Mutational analysis of a nanobody designed against a DUF2249 domain-containing protein from Motiliproteus

Target sequence: MLDPDRLDAIELDVSELEPPEPLLEVFKALCQLPAGHRLQVTHRRIPYPLFEMLALSGYHHRYEQQLQQVLIQIWPGDSADPDALARLVSAAGPCE

Starting nanobody sequence: DVQLVESGGGSVQAGGSLRLSCAASGKYSKILMMGWFRQAPGKEREGVAAGLRFNDKAYYADSVKGRFTVSLDNAENTVYLQMNSLKPEDTALYYCAASSDLFGDVFDPDSYQYWGQGTQVTVSS

The predicted pose of the binder on its target:
């Protein structure tokens, strides 16, 4: 199991995007996530439904509520499956 | 784009049951969550129940927990709301809603992009 505190962050701010763009941007970033990295996402609210999709695709998460925003960390688990993620986000298409 | 059509509303005595249906048509393959909202006269629209299309997770407002059950039939592209032990306080116009995003609060109307026209539920004492 990867220790997220030892991974370098790729930062993504989706707080000003309109649906479904936050989901599509996170999907694209996860498809392109380099080894040794975590994705750090900034948004306005805790996206509990997203966490269900991440778990099904083998990704771990944690979040922190800040004063005006939520910071979400996403990183691959041992079973991370980008093809499973792509199937769940059908509008996004396959990872490239 | 996506059209939602509710059915199943009506009048029932307190303690009774109703089952609402909401059929999705159009470009619904992008829909990831579906929910039910209601609005009583003089009140703000409130979330009632919601479900995700890719697992069995369901969410309920405290006022309906244990009495209402949401379910999704992906083969029929339909979401249901089984309402049991109905109370006069459940009287409202019930709306089906759908979202192609996962970044919203399931009970925030702004998290949903597609809405039905609503079906009236009236519960008499």
């Amino acid at each position: 199991m990867l220790d997220p505190d030892r991974l370098d962050a790729i930062e993504l701010d989706v707080s000003e995007l309109e649906p479904p763009e936050p989901l599509l941007e996170v999907f694209k970033a996860l498809c392109q996530l380099p080894a040794g990295h975590r994705l750090q996402v900034t948004h306005r609210r805790i996206p509990y439904p997203l966490f269900e999709m991440l778990a099904l695709s083998g990704y771990h998460h944690r979040y922190e509520q800040q004063l005006q925003q939520v910071l979400i960390q996403i990183w691959p688990g041992d079973s991370a499956d980008p093809d499973a993620l792509a199937r769940l986000v059908s509008a996004a298409g396959p990872c490239e | 784009d996506v059209q939602l059509v509710e059915s199943g509303g009506g009048s029932v005595q307190a303690g009774g049951s109703l089952r609402l249906s909401c059929a999705a048509s159009g470009k619904y393959s992008k829909i990831l969550m579906m929910g039910w909202f209601r609005q009583a006269p003089g009140k703000e629209r409130e979330g009632v129940a919601a479900g995700l299309r890719f697992n069995d997770k369901a969410y309920y407002a405290d006022s309906v927990k244990g009495r209402f059950t949401v379910s999704l039939d992906n083969a029929e592209n339909t979401v249901y709301l089984q309402m049991n032990s109905l109370k006069p306080e459940d009287t409202a116009l019930y709306y089906c809603a759908a979202s192609s995003d996962l970044f919203g609060d399931v009970f925030d109307p702004d998290s949903y992009q597609y809405w039905g026209q609503g079906t009236q539920v009236t519960v008499s004492s």

The target site centres on a hydrophobic groove lined by Pro22, Leu23, Val26, His43, Pro47 and Leu50. Pro19, Pro20 and Arg45 border it, and the surface continues through Pro49, Glu52 and Met53 to Leu88, Val89 and Ser90. In the starting nanobody, CDR3 occupies the groove, CDR2 lies against the helix bearing target Glu52, and CDR1 reaches target Ser90.

All structures and changes in binding are computed, not measured. Residues are numbered sequentially along each chain rather than by an antibody scheme. Each trial mutates the parent, the best nanobody so far.

Trial 1. K30S+L52P alters Lys30 in CDR1, which grazes target Ser90 and Ala91, and Leu52 in CDR2, which packs against target Pro49 and Glu52. The pair is predicted to be severely damaging. Neither new residue holds a contact, and the hydrogen bonds from binder Asn55 to target Glu52 and from binder Asp101 to the target Leu23 backbone disappear. Proline may distort CDR2, although its effect is not isolated.

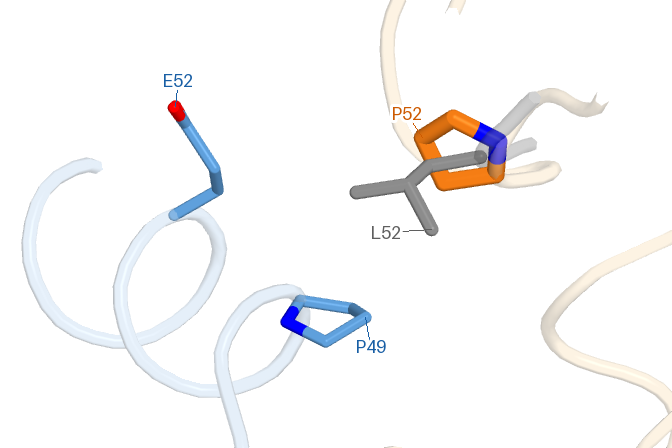
L52P beside target Pro49 and Glu52, with the old side chain in gray, the new one in orange and target residues in blue. These views use one predicted model apiece and draw its polar contacts as dashes; the text goes by what most predictions agree on, which may be fewer bonds.

Trial 2. D101I+D105L replaces two CDR3 aspartates. Asp101 rests on target Pro19 and Pro20 and hydrogen-bonds to the target Leu23 backbone, while Asp105 only brushes target Arg45. Binding is predicted to diminish sharply, and the model cannot place the variant with confidence. Isoleucine has no side-chain acceptor for a backbone amide, a plausible cause, though losing the charge near target Arg45 may contribute.

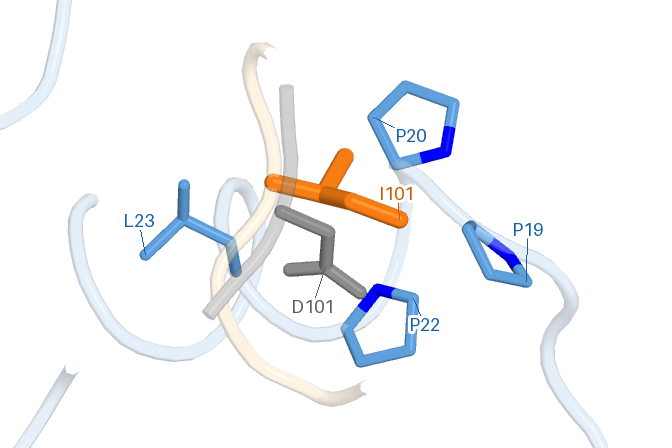
D101I with target Pro19, Pro20, Pro22 and Leu23.

Trial 3. S29L+K30Y changes CDR1, where Ser29 makes a backbone hydrogen bond to target Ser90 and Lys30 lies loosely against target Ser90 and Ala91. The modelled interface deteriorates. Tyr30 packs on target Pro20 and Ala91, but Leu29 makes no lasting contact. Binder Asp101 also loses its hydrogen bond, and binder Phe54 leaves target Leu88, suggesting that added bulk at this edge shifts the nanobody.

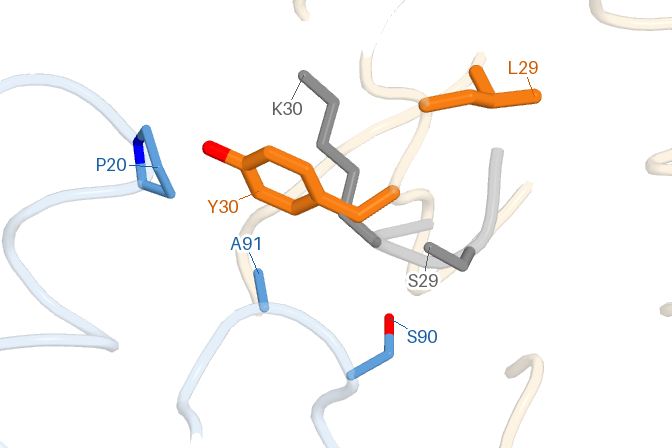
S29L+K30Y near target Pro20, Ser90 and Ala91.

Trial 4. K30F+S100D+G104Y affects three residues with marginal contacts: Lys30 with target Ser90 and Ala91, Ser100 with target Pro20 and Leu23, and Gly104 with target Pro49. The combination is expected to reduce affinity. Phe30 now packs on target Ser90 and Ala91, and Asp100 on target Pro20. Tyr104 lies against target Pro19 and His43 and hydrogen-bonds to target Arg44 and the Leu17 backbone. Binder Ser29 loses its hydrogen bond, but the contacts otherwise offer little explanation.

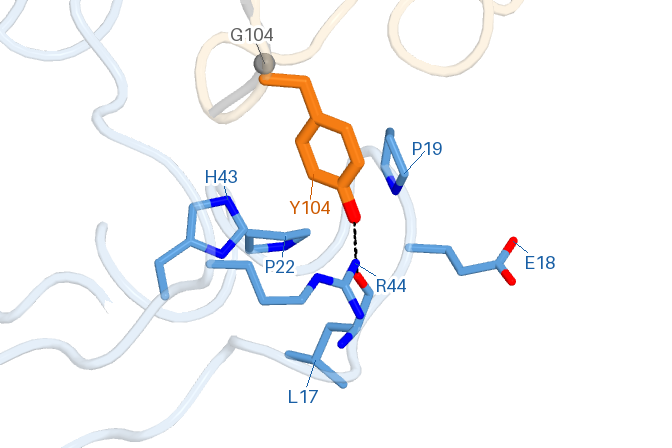
G104Y among target Leu17, Pro19, His43 and Arg44.

Trial 5. I31L exchanges a CDR1 residue that has no persistent target contact for its isomer. The mutation is predicted to be tolerated, with essentially no change, and is not retained. Leu31 also stays clear of the target, which probably explains the result, although binder Asp101 picks up target Pro22.

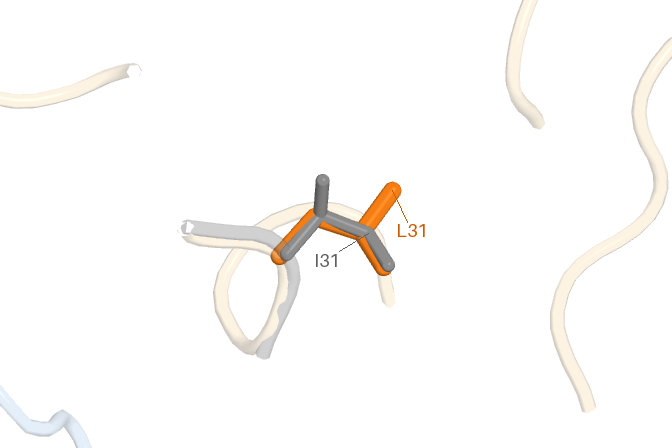
I31L, with no target residue close enough to be drawn.

Trial 6. L32K+A58T+F103L spans all three CDRs. Leu32 skims target Leu23 and Leu88, and Ala58 has no stable contact. Phe103 sits deep in the groove against target Val14, Pro22, Leu23, Val26, Val41, His43, Pro47 and Leu50. The set is predicted to be advantageous and becomes the parent. Lys32 packs on target Leu23 and Val89 and hydrogen-bonds to the Val89 backbone, while Thr58 remains off the interface. Leu103 gives up target Val14, Val26 and Val41 but gains a backbone hydrogen bond to target His43, and binder Asp101 adds target Pro22. Either new hydrogen bond could underlie the gain.

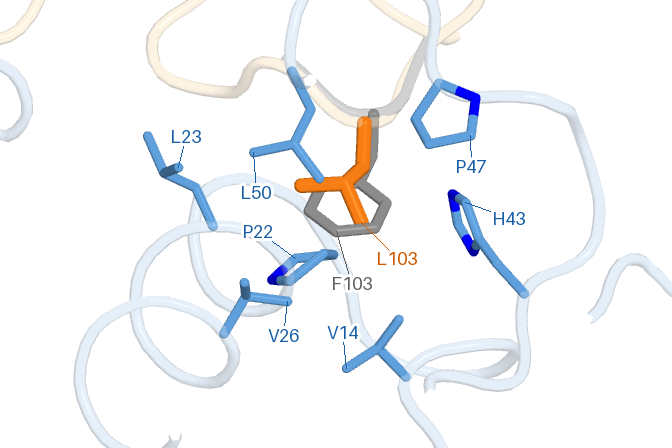
F103L amid target Pro22, Leu23, Val26, His43, Pro47 and Leu50.

Trial 7. K32Y+K57Y+D101W introduces three aromatic residues. Lys32 engages target Leu23 and Val89, Lys57 lies against target Glu52, and Asp101 contacts target Pro19, Pro20, Pro22 and the Leu23 backbone. A large loss of affinity is predicted, and no reliable binding mode emerges. Removing the side chains that bond to the target backbone, along with a positive charge beside target Glu52, may be more than the interface can absorb.

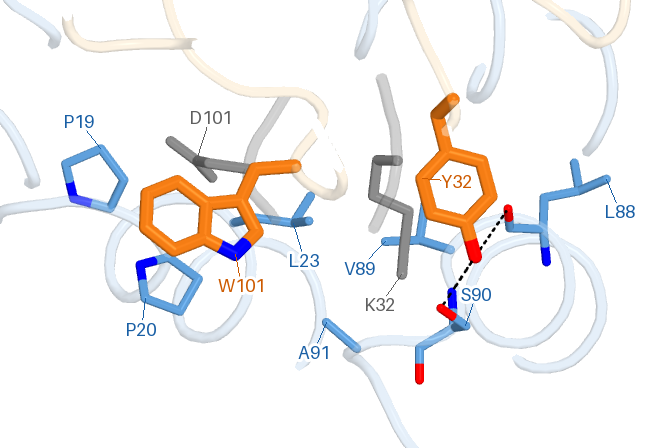
K32Y+D101W with target Pro19, Pro20, Leu23, Leu88 and Val89.

Trial 8. D110S removes a CDR3 charge that makes no sustained contact with the target. Predicted binding is about the same, and the parent is kept. Ser110 is likewise out of contact, so this charge appears to contribute little.

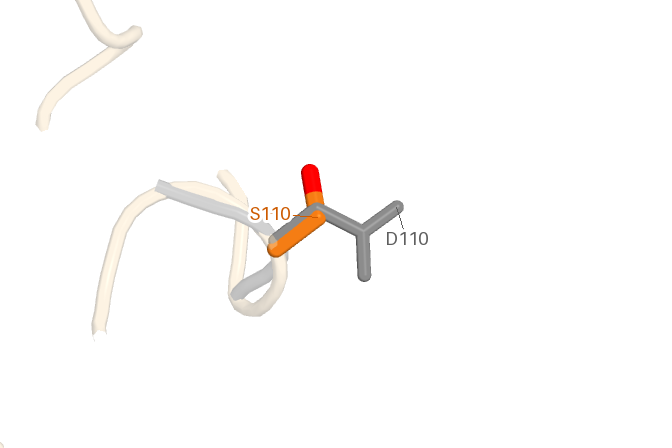
D110S, with no target residue within drawing range.

Trial 9. G104I adds a side chain at Gly104 in CDR3, which only grazes target Arg45 and Pro49. The modelled interaction gets stronger, and the mutation is carried forward. Ile104 packs on target Pro49, which binder Leu52 relinquishes. Binder Leu103 now reaches target Val26, and binder Ser111 hydrogen-bonds to target Arg45. The branched side chain probably covers the nonpolar proline ring and steadies the loop in the groove.

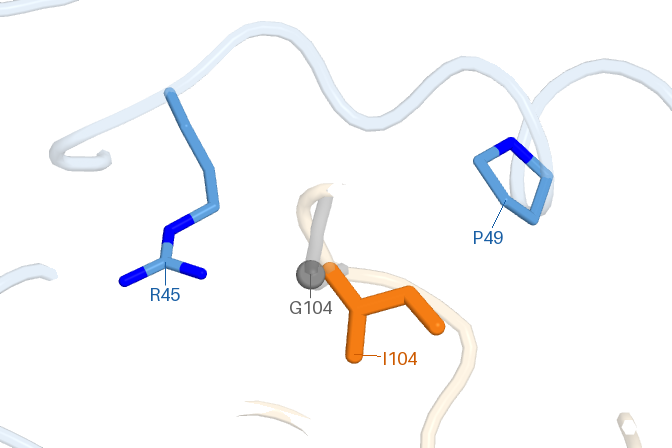
G104I next to target Arg45 and Pro49.

Trial 10. K30G+S99T alters Lys30 in CDR1 and Ser99 in CDR3, neither of which maintains a target contact in this parent. The pair is predicted to boost binding and becomes the new parent. Gly30 has no partner and Thr99 just brushes target Pro19, so direct contacts do not account for the gain. An effect on loop shape is possible.

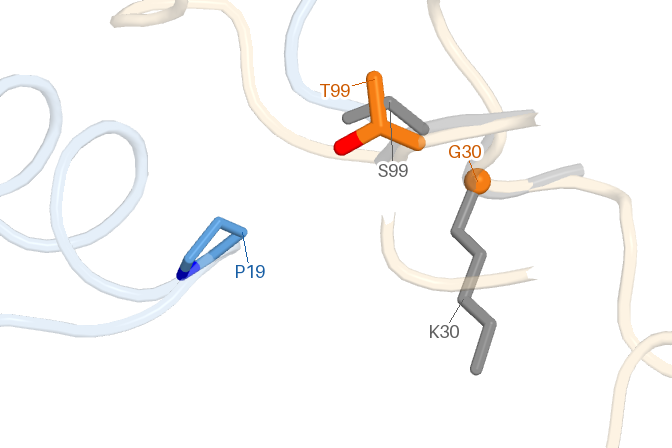
K30G+S99T, with target Pro19 drawn.

Trial 11. S111T adds a methyl group to Ser111 in CDR3, which hydrogen-bonds to target Arg45. The modelled interface neither improves nor deteriorates appreciably, and serine stays. Thr111 packs against the same arginine instead, apparently an even trade.

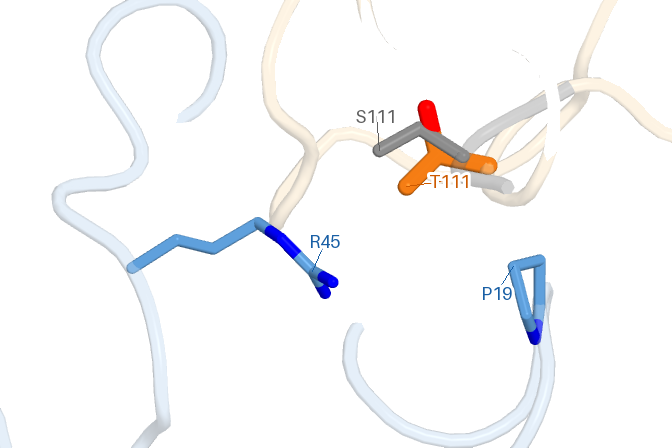
S111T near target Pro19 and Arg45.

Trial 12. T99M+I104Q replaces Thr99, in slight contact with target Pro19, and Ile104, which covers target Pro49. The modelled interaction gets weaker. Met99 finds no partner, while Gln104 packs on target Pro19 and hydrogen-bonds to target Arg45. Like Tyr104 earlier, it fails to cover target Pro49, which suggests that nonpolar packing there is worth more than new hydrogen bonds. Met99 may share the responsibility.

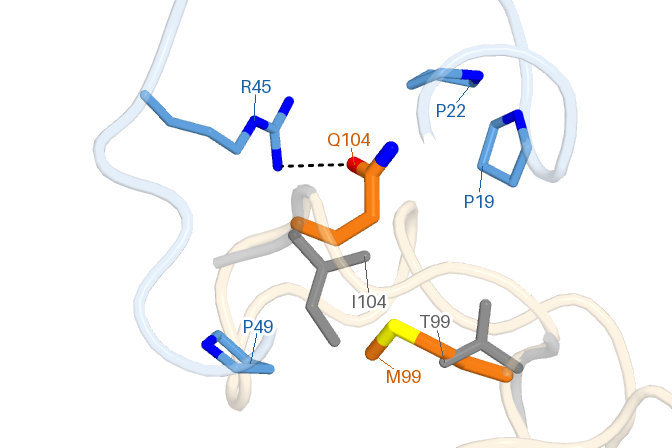
T99M+I104Q with target Pro19, Pro22, Arg45 and Pro49.

Trial 13. S29R+L102Y+L103F changes Ser29, now scarcely in contact with target Ser90, and both leucines at the CDR3 tip. Leu102 packs on target Leu23, Pro49, Leu50 and Met53 and shares a backbone hydrogen bond with Leu50. Leu103 fills the groove and bonds through its backbone to target His43. The set is expected to reduce affinity greatly. Arg29 has no lasting contact. Tyr102 keeps the backbone bond but trades packing on target Leu50 for packing and a hydrogen bond at target Leu88. Phe103 regains target Val14 and Val41 but forfeits the His43 bond. Binder Lys32 stops packing on target Val89, and binder Asp101 slips from target Pro19 and Pro22 toward Leu23. The groove holds Phe103 in the starting design, so two adjacent rings may be what crowds it.

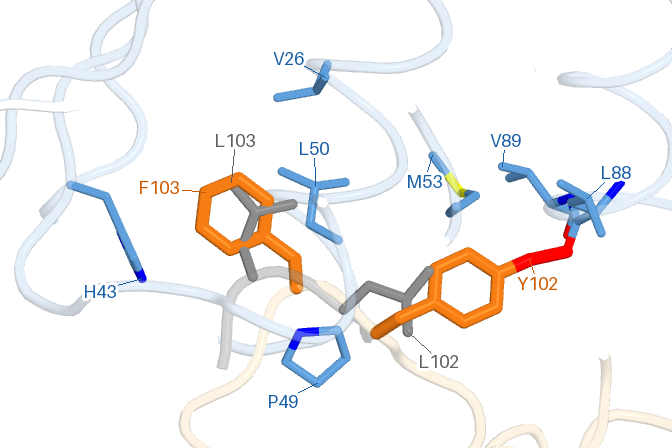
L102Y+L103F among target Val26, His43, Pro49, Leu50, Met53 and Leu88.

Trial 14. S100T+V106L enlarges two CDR3 residues: Ser100, which brushes target Pro20 and Leu23, and Val106, which rests on target Pro49. Binding is predicted to diminish. Both new residues keep the same partners, so the contacts leave the loss unexplained. The loop may have little room for extra volume here.

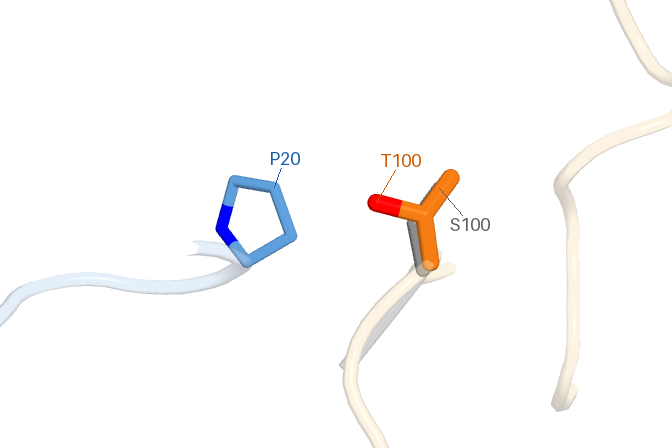
S100T beside target Pro20.

Trial 15. L52W+L103N replaces Leu52, which lies against target Glu52, and Leu103, seated among target Pro22, Leu23, Val26, His43, Pro47 and Leu50. The pair is predicted to be highly damaging, and the binding orientation becomes uncertain. Burying a polar amide in a largely hydrophobic groove is probably costly, and tryptophan may also crowd CDR2.

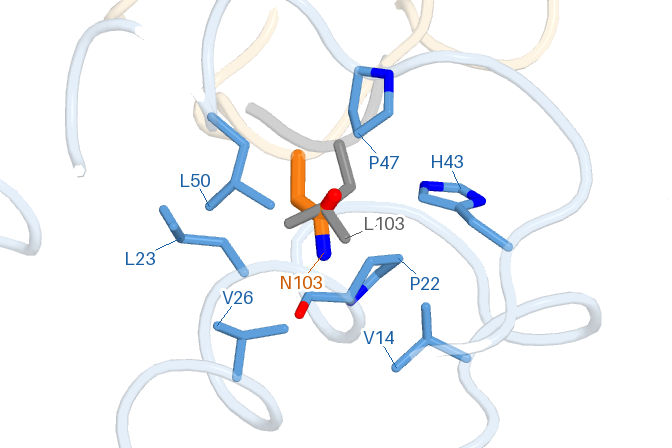
L103N with target Val14, Pro22, Leu23, Val26, His43, Pro47 and Leu50.

Trial 16. Y59R substitutes Tyr59 in CDR2, which lightly touches target Tyr48, Pro49 and Glu52. The modelled interface deteriorates. Arg59 forms no stable contact, even with the nearby target glutamate. The aromatic ring may shelter this edge or support CDR2 more than its slight contacts suggest.

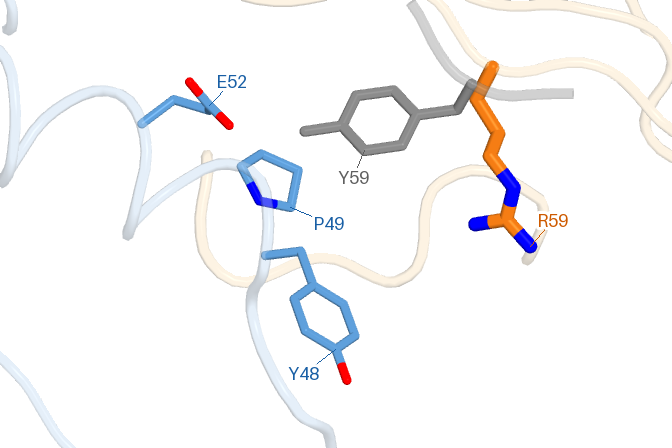
Y59R near target Tyr48, Pro49 and Glu52.

Trial 17. D101I+L103I changes Asp101, which lies on target Pro19, Pro20 and Pro22 and bonds to the Leu23 backbone, together with Leu103 in the groove. Predicted affinity falls steeply, and the complex cannot be modelled with confidence. The same happens in the other trials that remove Asp101, which points to its hydrogen bond, although it is never mutated alone. Beta-branching at binder position 103 could also fit poorly.

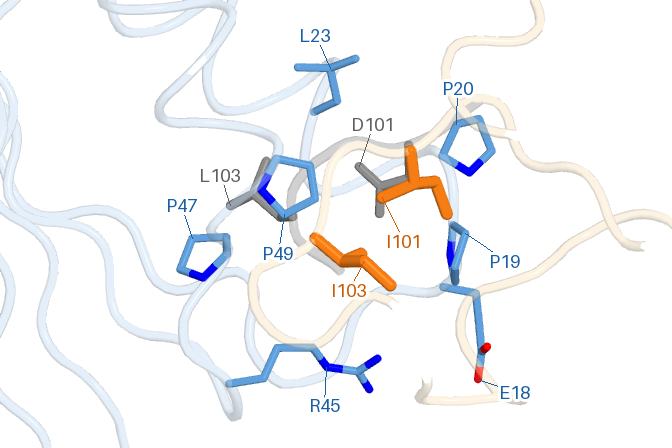
D101I+L103I laid onto the parent's pose, with target Pro19, Pro20, Leu23, Arg45, Pro47 and Pro49.

The best design overall comes from trial 10 and carries K30G+L32K+A58T+S99T+F103L+G104I. Its interface is modelled with confidence, and it is predicted to bind far better than the starting nanobody.

Final nanobody sequence: DVQLVESGGGSVQAGGSLRLSCAASGKYSGIKMMGWFRQAPGKEREGVAAGLRFNDKTYYADSVKGRFTVSLDNAENTVYLQMNSLKPEDTALYYCAATSDLLIDVFDPDSYQYWGQGTQVTVSS

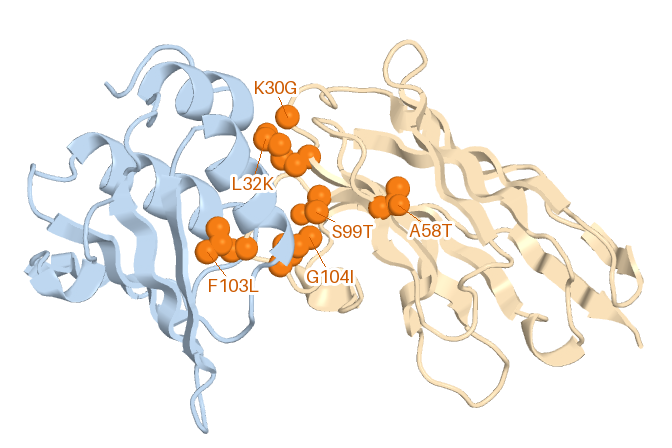
The final complex, with the target in pale blue, the nanobody in pale orange and side chains that differ from the start as orange spheres.

Against this target, the predictions favor a CDR3 tip with a polar anchor followed by moderately sized hydrophobic residues. Binder Asp101 hydrogen-bonds to the target Leu23 backbone, Leu102 and Leu103 fill the groove while their backbones bond to target Leu50 and His43, and Ile104 and Val106 cover target Pro49. Ile104 is the only gain isolated by a single mutation.

Around this core, the favored design places binder Lys32 at the target Val89 backbone and Phe54 on target Met53, Leu56 and Leu88. Binder Leu52, Asn55 and Lys57 surround target Glu52, Tyr59 stays nearby, and Asp108 forms a salt bridge with target Arg45. Binder positions 31, 110 and 111 tolerate the modest changes tried.

The predictions disfavor arginine at binder position 59. With the caveat that they are tested only in combination, they also disfavor nonpolar replacements for Asp101, asparagine at 103, paired aromatics at 102 and 103, tyrosine or glutamine at 104, proline or tryptophan at 52, and added bulk at 29, 30, 100 or 106. Additional contacts alone do not ensure better predicted binding.